# Shaping a minibinder against a SnoaL-like protein

The target is a SnoaL-like domain-containing protein from Actinomycetes, possibly one domain of a longer chain.

Target sequence: MIDSPDVLWQAPEGDHPARRAARRSMAAAAAGRKDEWLALFAPDALVEDPVGPSMLDPEGKGHRGHEGIGRFWDEHIGSARVRFRVTDSFANGPCCANVTTITTTLDGGATMTIDCVIVYTVDENGLITSLRAHWEPDRALATLTAP

Starting binder, 89 residues: MKTYEMKDSYYSLKFIVEDDKNVVVILTRKSDGKFLKIKITDIRKDYLENLINVVENGGSISNFILLLEAYAKIDENFEIIPFKKEGEQ

Backbone model:
Amino acid sequence: MIDSPDVLWQAPEGDHPARRAARRSMAAAAAGRKDEWLALFAPDALVEDPVGPSMLDPEGKGHRGHEGIGRFWDEHIGSARVRFRVTDSFANGPCCANVTTITTTLDGGATMTIDCVIVYTVDENGLITSLRAHWEPDRALATLTAP
Amino acid sequence: MKTYEMKDSYYSLKFIVEDDKNVVVILTRKSDGKFLKIKITDIRKDYLENLINVVENGGSISNFILLLEAYAKIDENFEIIPFKKEGEQ
């Protein structure tokens, strides 16, 4: 069982390798622990966050491997504090899809909410091979508030 | 006047603090050199301090831009100047 004060799990808790990977990924990201988070990924994993073209990924090709995923962390995740709330979770085969709200807090107190569906796919060793976060940048930006 | 710079995979950002109330931000997309220039006049002291803190403490371009966007939502003194690639009118 993975317990983190910054990951509020309000969804099915049945044990499954992909759900376990999702919970570990969220906990490591919320704790700001890059090395722990990166270690959850297979060497050739792909992270798409958001899925498709965006300011974060203009060509929409995702972030590949520990090098690419590590740069994504440095450029977007590691400089903010994130909290997760998961309200539903569906695990089958190698995959787990999670209905998630991410609250991002920036230095200076600005906050943004990302409503998303995050799909994790794992290999036979439980390492993440694919992370697809489905969210709409315009919707997230509309929630941005300053303190 | 002090100038700060940040770079990431897709962008470079120049943050120019002209004085304690006036700043300029230039965000350049590396792929084609297009840039956006943001001029802020009469900036609140706490906003300026927070922006400087981001750039001085290893913050990211994305966090810097999000802070600017948050401040622009509540501060009518923000001015966005449409601009072109360097050397164009």
């Amino acid at each position: 069982m993975i317990d983190s004060p910054d990951v509020l799990w309000q969804a099915p808790e049945g044990d499954h390798p992909a759900r376990r990977a999702a919970r570990r990924s969220m906990a490591a990201a919320a704790a700001g622990r890059k090395d722990e988070w990166l270690a959850l990924f297979a060497p050739d994993a792909l992270v798409e966050d958001p899925v498709g073209p965006s300011m974060l990924d203009p060509e929409g090709k995702g972030h590949r491997g520990h090098e690419g995923i590590g740069r994504f962390w440095d450029e977007h995740i590691g400089s903010a504090r994130v909290r997760f709330r998961v309200t539903d979770s569906f695990a089958n085969g190698p995959c787990c899809a999670n209905v998630t709200t991410i609250t991002t807090t920036l230095d200076g107190g600005a906050t943004m909410t990302i409503d998303c569906v995050i799909v994790y796919t794992v290999d036979e060793n439980g390492l993440i091979t694919s992370l697809r976060a489905h969210w709409e940048p315009d919707r997230a930006l509309a929630t941005l508030t300053a303190p | 006047m002090k100038t700060y710079e940040m770079k990431d995979s897709y962008y470079s950002l120049k943050f120019i603090v002209e004085d304690d109330k006036n700043v300029v931000v230039i965000l350049t997309r590396k792929s084609d050199g297009k840039f956006l220039k943001i001029k802020i006049t009469d900036i609140r002291k706490d906003y300026l301090e927070n922006l400087i803190n981001v750039v001085e403490n290893g913050g990211s371009i994305s966090n810097f831009i999000l802070l600017l966007e948050a401040y622009a939502k509540i501060d009518e003194n923000f001015e966005i100047i449409p601009f072109k690639k360097e050397g164009e009118q």

The site on the target includes the Met55–Pro58 loop, a polar patch of Glu75, His76 and Ser79, the Leu106–Met112 stretch, and the tail from Leu141 to Pro147. The binder meets it mainly through its second helix and a loop near its N-terminus.

All structures and outcomes here are computational estimates, and none has been measured. Each candidate is made from, and compared with, the best design so far, called the reference. Mutations are always in the binder.

## The target's tail and nearby surface

How does the binder fare with Ser9Gln and Lys73Met?

Prediction: It ranks worse. Loop residue Ser9 hydrogen-bonds to target Glu75, and Lys73, in the second helix, to the target backbone at Leu141 and Ala142. Methionine's side chain cannot donate those bonds, but this candidate has no reliable pose to confirm a cause.

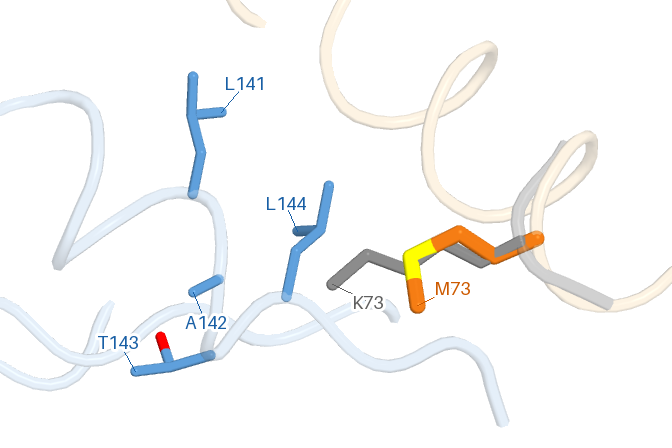
Lys73Met overlaid on the reference pose near target Leu141 and Ala142, with the old side chain gray, the new orange and target residues blue. Only one of the repeated predictions is pictured each time, with dashes for its possible hydrogen bonds; the description keeps to bonds found in a majority of the models.

What follows from Leu66Phe and Ala70Glu in the second helix?

Prediction: The pair ranks worse. Leu66 rests against target Leu106 and Met112, and Ala70 against target Leu144 and Ala146. The new contacts are uncertain, though a charged glutamate may suit those nonpolar neighbors poorly.

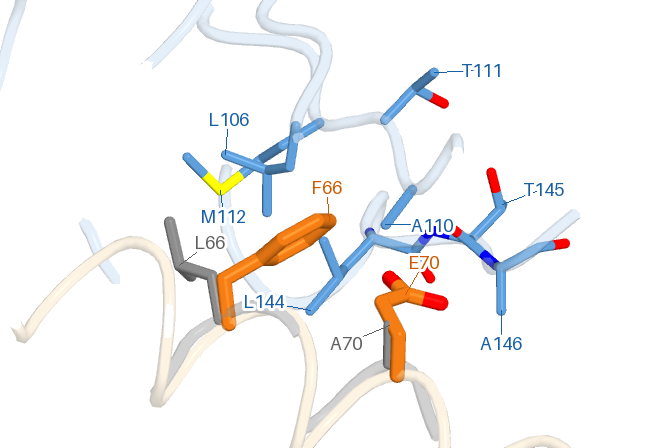
Leu66Phe and Ala70Glu overlaid on the reference pose near target Leu106, Met112, Leu144 and Ala146.

What does Leu67Tyr do in the same helix?

Prediction: This candidate ranks worse. Leu67 only grazes target Leu106, Asp107 and Ala110. The tyrosine cannot be placed with confidence, so the contacts leave the result unexplained.

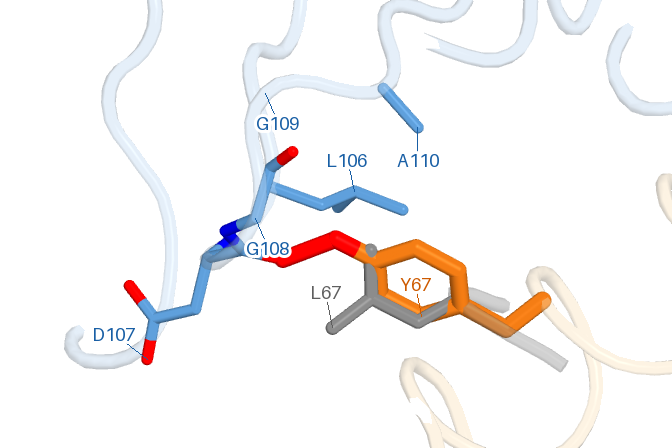
Leu67Tyr beside target Leu106, Asp107 and Ala110.

How do Ala70Leu and Lys73Phe fare together?

Prediction: They rank worse, and the binder's placement is uncertain. Leucine may crowd target Leu144 and Ala146, where alanine fits, while phenylalanine cannot reproduce lysine's hydrogen bonds to the tail.

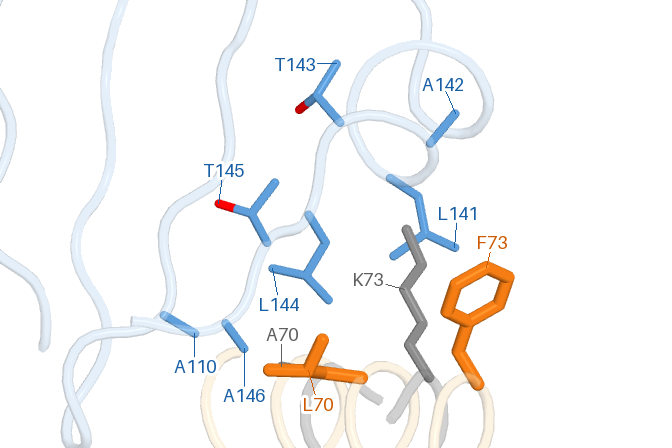
Ala70Leu and Lys73Phe along target Leu141–Ala146.

## The polar patch and neighboring loop

What happens with Ser62Thr, early in the second helix?

Prediction: The candidate ranks far better and becomes the reference. Ser62 hydrogen-bonds to target His76 and the Glu75 backbone, whereas Thr62 only brushes these residues and target Leu56. Elsewhere, binder Tyr11 and Asn50 gain hydrogen bonds to the target backbone at Met55 and Gly108 respectively, and Leu66 reaches target Leu144. The added methyl group may help by adjusting how the whole binder sits.

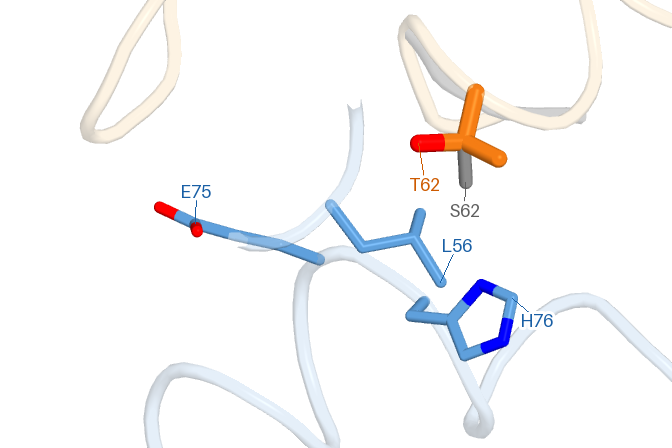
Ser62Thr beside target Leu56, Glu75 and His76.

What is the effect of Tyr10Asp in the binder's N-terminal loop?

Prediction: It ranks far worse. Tyrosine lies against target Asp57 and Pro58, while aspartate keeps only Pro58 and may be repelled by Asp57. Binder Asn50 also loses contact with target Gly108.

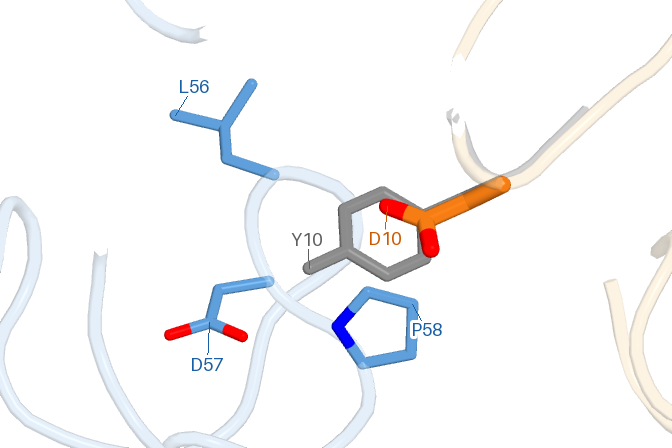
Tyr10Asp beside target Asp57 and Pro58.

How do the helix mutations Ile65Leu and Leu66Phe compare with the reference?

Prediction: Together they rank far worse. Leu65 sits more fully against target Met55 than isoleucine does, and Phe66 trades target Leu144 for Leu141. However, binder Tyr11 stops packing against target Met55, and Leu67 and Tyr71 leave target Pro147. These losses may outweigh the local gain.

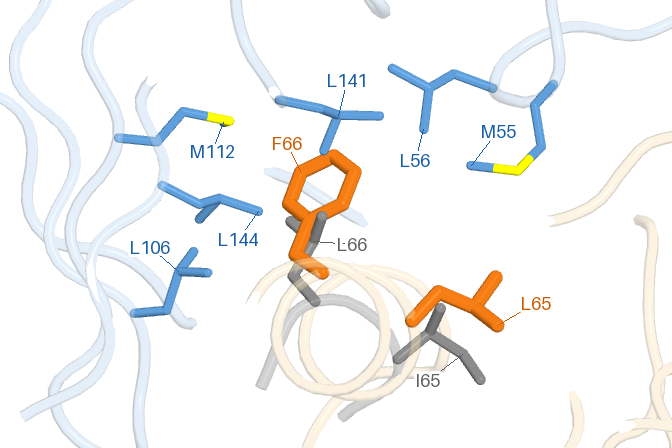
Ile65Leu and Leu66Phe among target Met55, Leu106, Met112, Leu141 and Leu144.

Where does Tyr10Arg rank?

Prediction: It ranks far worse. Arginine keeps target Pro58 and exchanges the Asp57 contact for a salt bridge to target Glu75 and a hydrogen bond to the Leu56 backbone. Meanwhile, the binder loses its hydrogen bond to target Gly108 and its packing against Pro147. An attractive local pairing can apparently carry distant costs.

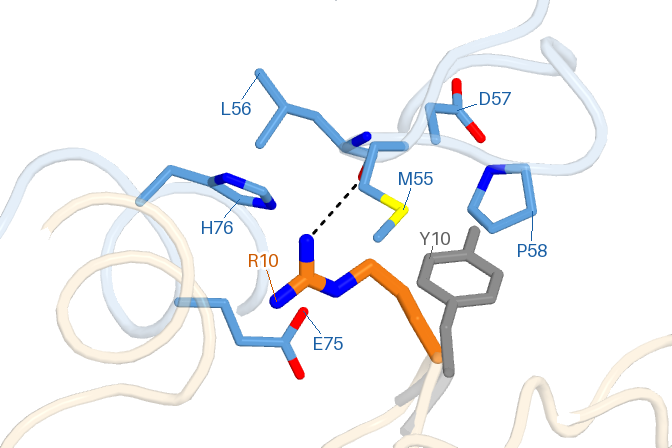
Tyr10Arg near target Leu56, Pro58 and Glu75.

## The hydrophobic center and its borders

What comes of combining Tyr47Arg with Leu66Phe?

Prediction: The combination ranks better, and both mutations are carried forward. Phe66 keeps leucine's contacts with target Leu106, Met112 and Leu144 and adds Met55 and Leu141. Binder Thr62 also settles against target Met55 and His76. Position 47, in the first helix, makes no lasting contact before or after. The ring plausibly fills this hydrophobic surface better, but earlier candidates containing it rank worse, so its partner mutation seems to matter.

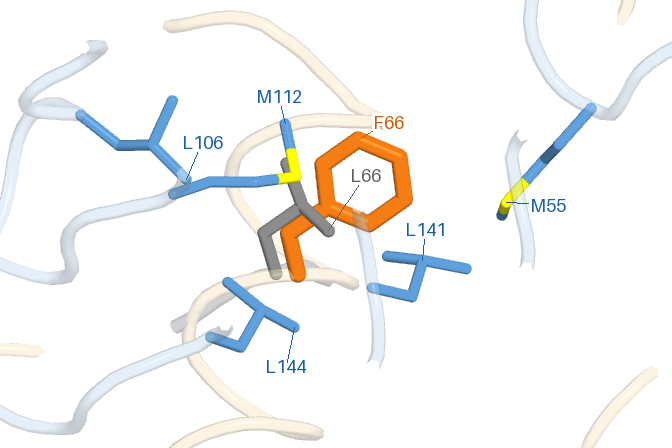
Leu66Phe among target Met55, Leu106, Met112, Leu141 and Leu144.

How does the design respond to Val24Glu and Ser60Thr?

Prediction: This candidate ranks far worse. Loop residue Ser60 hydrogen-bonds to the backbone of target Glu75. Threonine merely rests against that residue, though it still bonds to target Ser79. Strand position 24 has no steady target contact in either form, but a charge there could disturb the binder's fold.

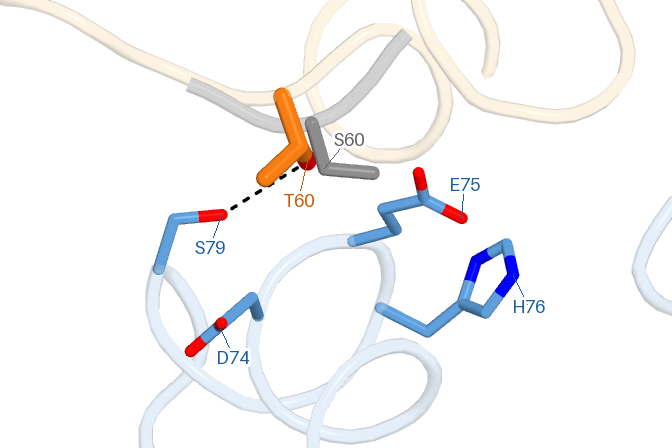
Ser60Thr beside target Glu75 and Ser79.

What about Phe66Leu with Tyr71Phe?

Prediction: The result ranks worse. Leu66 gives up target Met55 and Leu141, while helix position 71 touches target Pro147 with either ring. Reduced packing at 66 is the likelier cause, although neither mutation is tested alone.

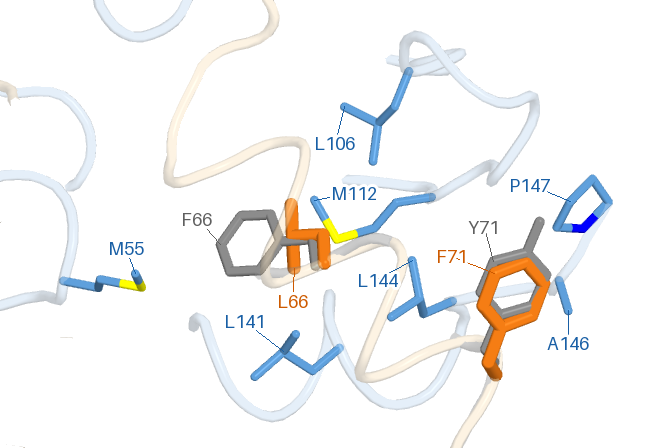
Phe66Leu and Tyr71Phe with target Met55, Leu141 and Pro147.

What does Glu69Leu do in the second helix?

Prediction: It ranks far worse. Both side chains only skim target Leu141 and Leu144, so the added hydrophobicity brings no real packing. Binder Thr62 loses target Met55, and Asn63 loses its hydrogen bond to the backbone of target His76, suggesting a shifted helix.

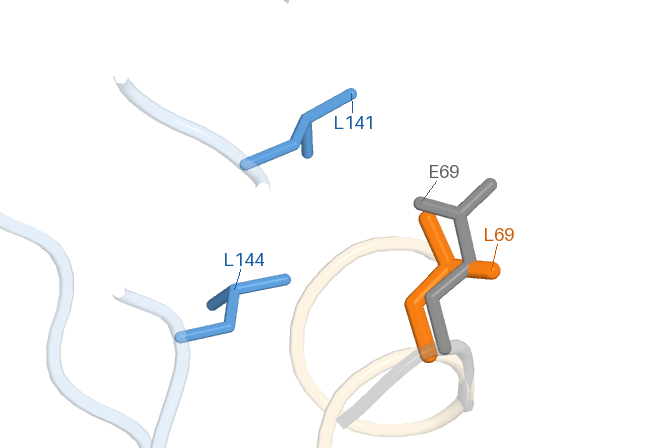
Glu69Leu near target Leu141 and Leu144.

And when Glu49Lys accompanies Glu69Leu?

Prediction: This pair also ranks far worse. Position 49, in the first helix, has no steady target contact with either charge, and position 69 remains marginal. Binder Thr62 loses its packing against target Met55 and His76.

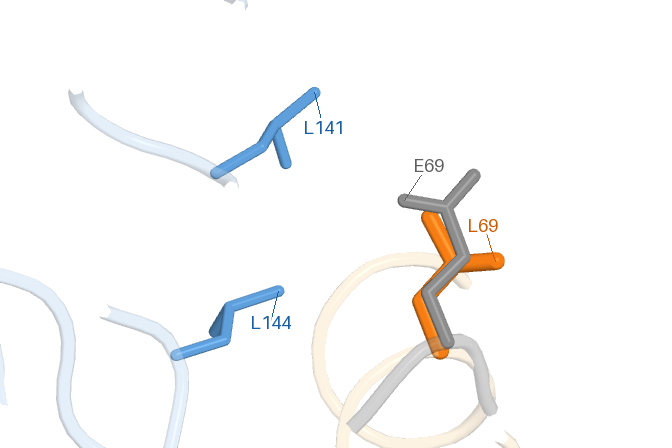
Glu69Leu with target Leu141 and Leu144 alongside.

How do Ile65Tyr and Phe66Thr fare?

Prediction: They rank far worse, with no dependable pose. In the reference, Ile65 touches target Met55 and Phe66 spans the hydrophobic center. Small, polar threonine probably covers that surface poorly, though the tyrosine may contribute.

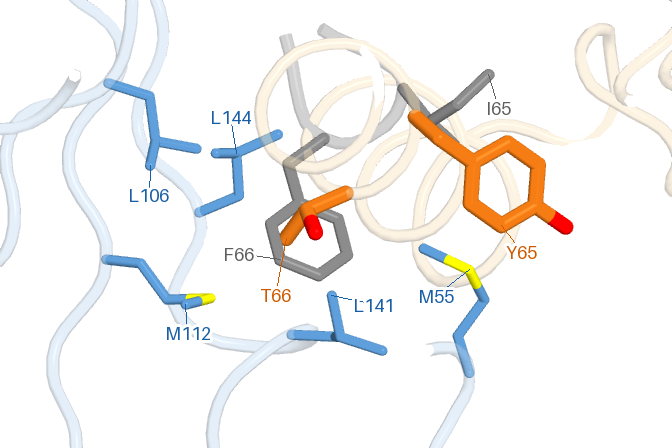
Ile65Tyr and Phe66Thr near target Met55, Leu106 and Met112.

What results from Ile61Val with Ile65Trp?

Prediction: The candidate ranks better, and both mutations enter the reference. Trp65 lies against target Met55, as isoleucine does, and binder Phe66 gains target Leu56, although Tyr10 loses target Asp57. Helix position 61 has no steady target contact either way. The larger ring and smaller valine may reseat the helix, but their contributions cannot be separated.

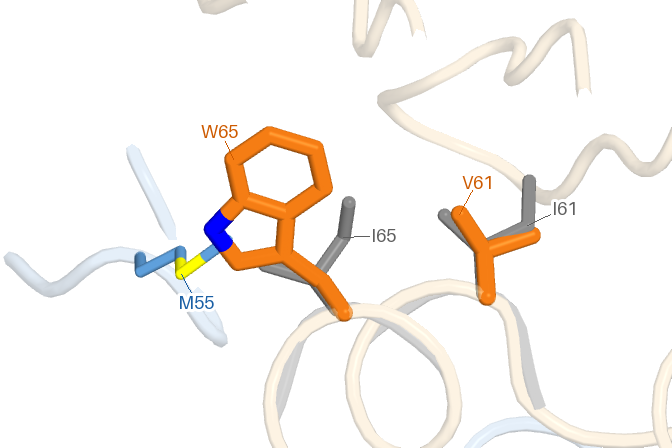
Ile61Val and Ile65Trp with target Met55.

## The rim of the interface

What happens with Asp8His and Glu69Asp?

Prediction: The two rank far worse. In the loop, His8 keeps contact with target Glu75 and removes a close pairing of negative charges. The shorter Asp69 loses its light touch on target Leu141 and Leu144, and binder Phe66 and Leu67 lose target Leu144 and Pro147 respectively. Any electrostatic relief appears insufficient to compensate.

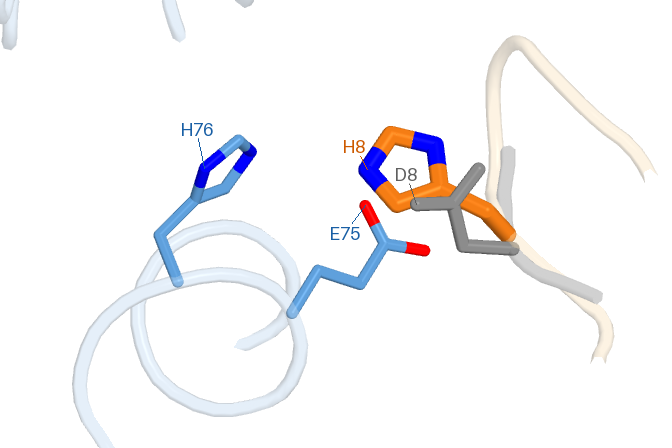
Asp8His beside target Glu75 and His76.

How does Ser60Thr fare alongside Glu69Leu?

Prediction: This candidate ranks far worse. Thr60 again replaces a hydrogen bond to the backbone of target Glu75 with simple packing, and Leu69, like glutamate, hardly reaches the tail. Binder Phe66 also loses target Leu56.

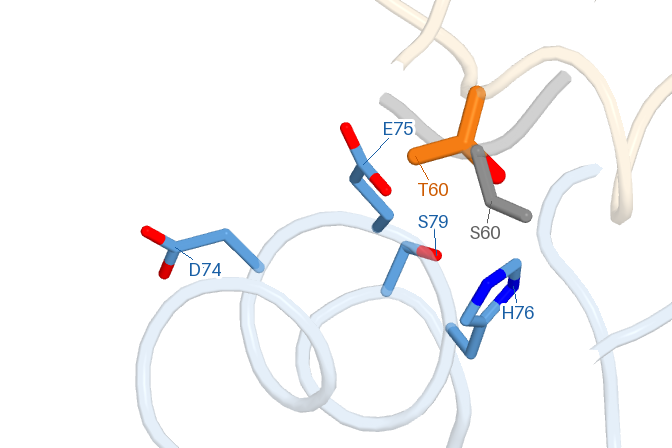
Ser60Thr near target Glu75, His76 and Ser79.

What is the effect of Glu69Met with Ala70Ile?

Prediction: The design ranks far worse. Met69 loses glutamate's faint contact with the tail, while Ile70 keeps target Leu144 and Ala146 and adds Thr145. Binder Asn63, Phe66 and Leu67 each lose an interaction, so the extra bulk may displace the helix.

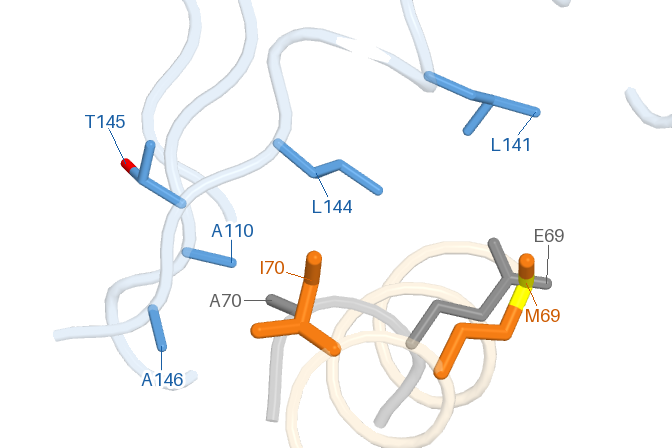
Glu69Met and Ala70Ile near target Leu141, Leu144, Thr145 and Ala146.

## The whole interface

The best design carries Tyr47Arg, Ile61Val, Ser62Thr, Ile65Trp and Leu66Phe. It ranks far better than the start, and its interface is confidently predicted.

Final sequence: MKTYEMKDSYYSLKFIVEDDKNVVVILTRKSDGKFLKIKITDIRKDRLENLINVVENGGSVTNFWFLLEAYAKIDENFEIIPFKKEGEQ

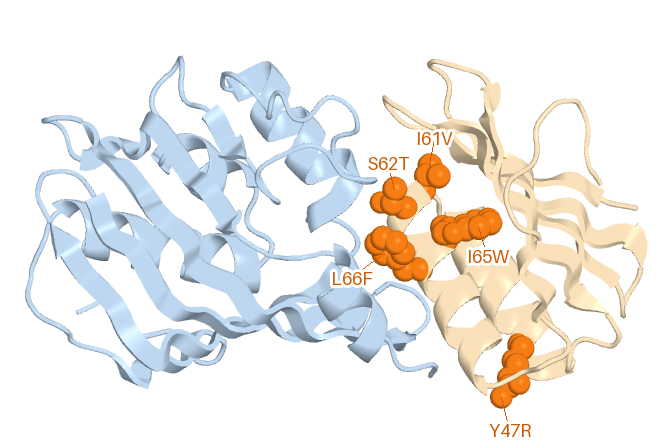
The final complex, with the target pale blue, the binder pale orange and side chains that differ from the start as orange spheres.

The predictions favor a hydrophobic center bordered by hydrogen bonds. Binder Phe66 spans target Met55, Leu56, Leu106, Met112, Leu141 and Leu144, with Trp65 alongside on target Met55, although each ring's benefit is seen only with a partner mutation. At the polar patch, the favored binder residues are small and polar: serine at 60, asparagine at 63 and threonine at 62, the only gain traced to a single mutation.

Around the edges, the favored design keeps Tyr10 and Tyr11 against the target's Met55–Pro58 loop, with Ser9 bonding to target Glu75 and Asn50 to target Gly108. Along the tail it keeps a small Ala70, nonpolar packing from Leu67, Tyr71 and Ile74, and Lys73 as a hydrogen-bond donor to the target backbone.

The predictions argue against aspartate or arginine at binder position 10, tyrosine at 67, and replacing Glu69, whose importance its sparse contacts do not explain. Paired mutations also suggest avoiding threonine at 60, a small polar residue at 66, larger side chains at 70 and nonpolar ones at 73.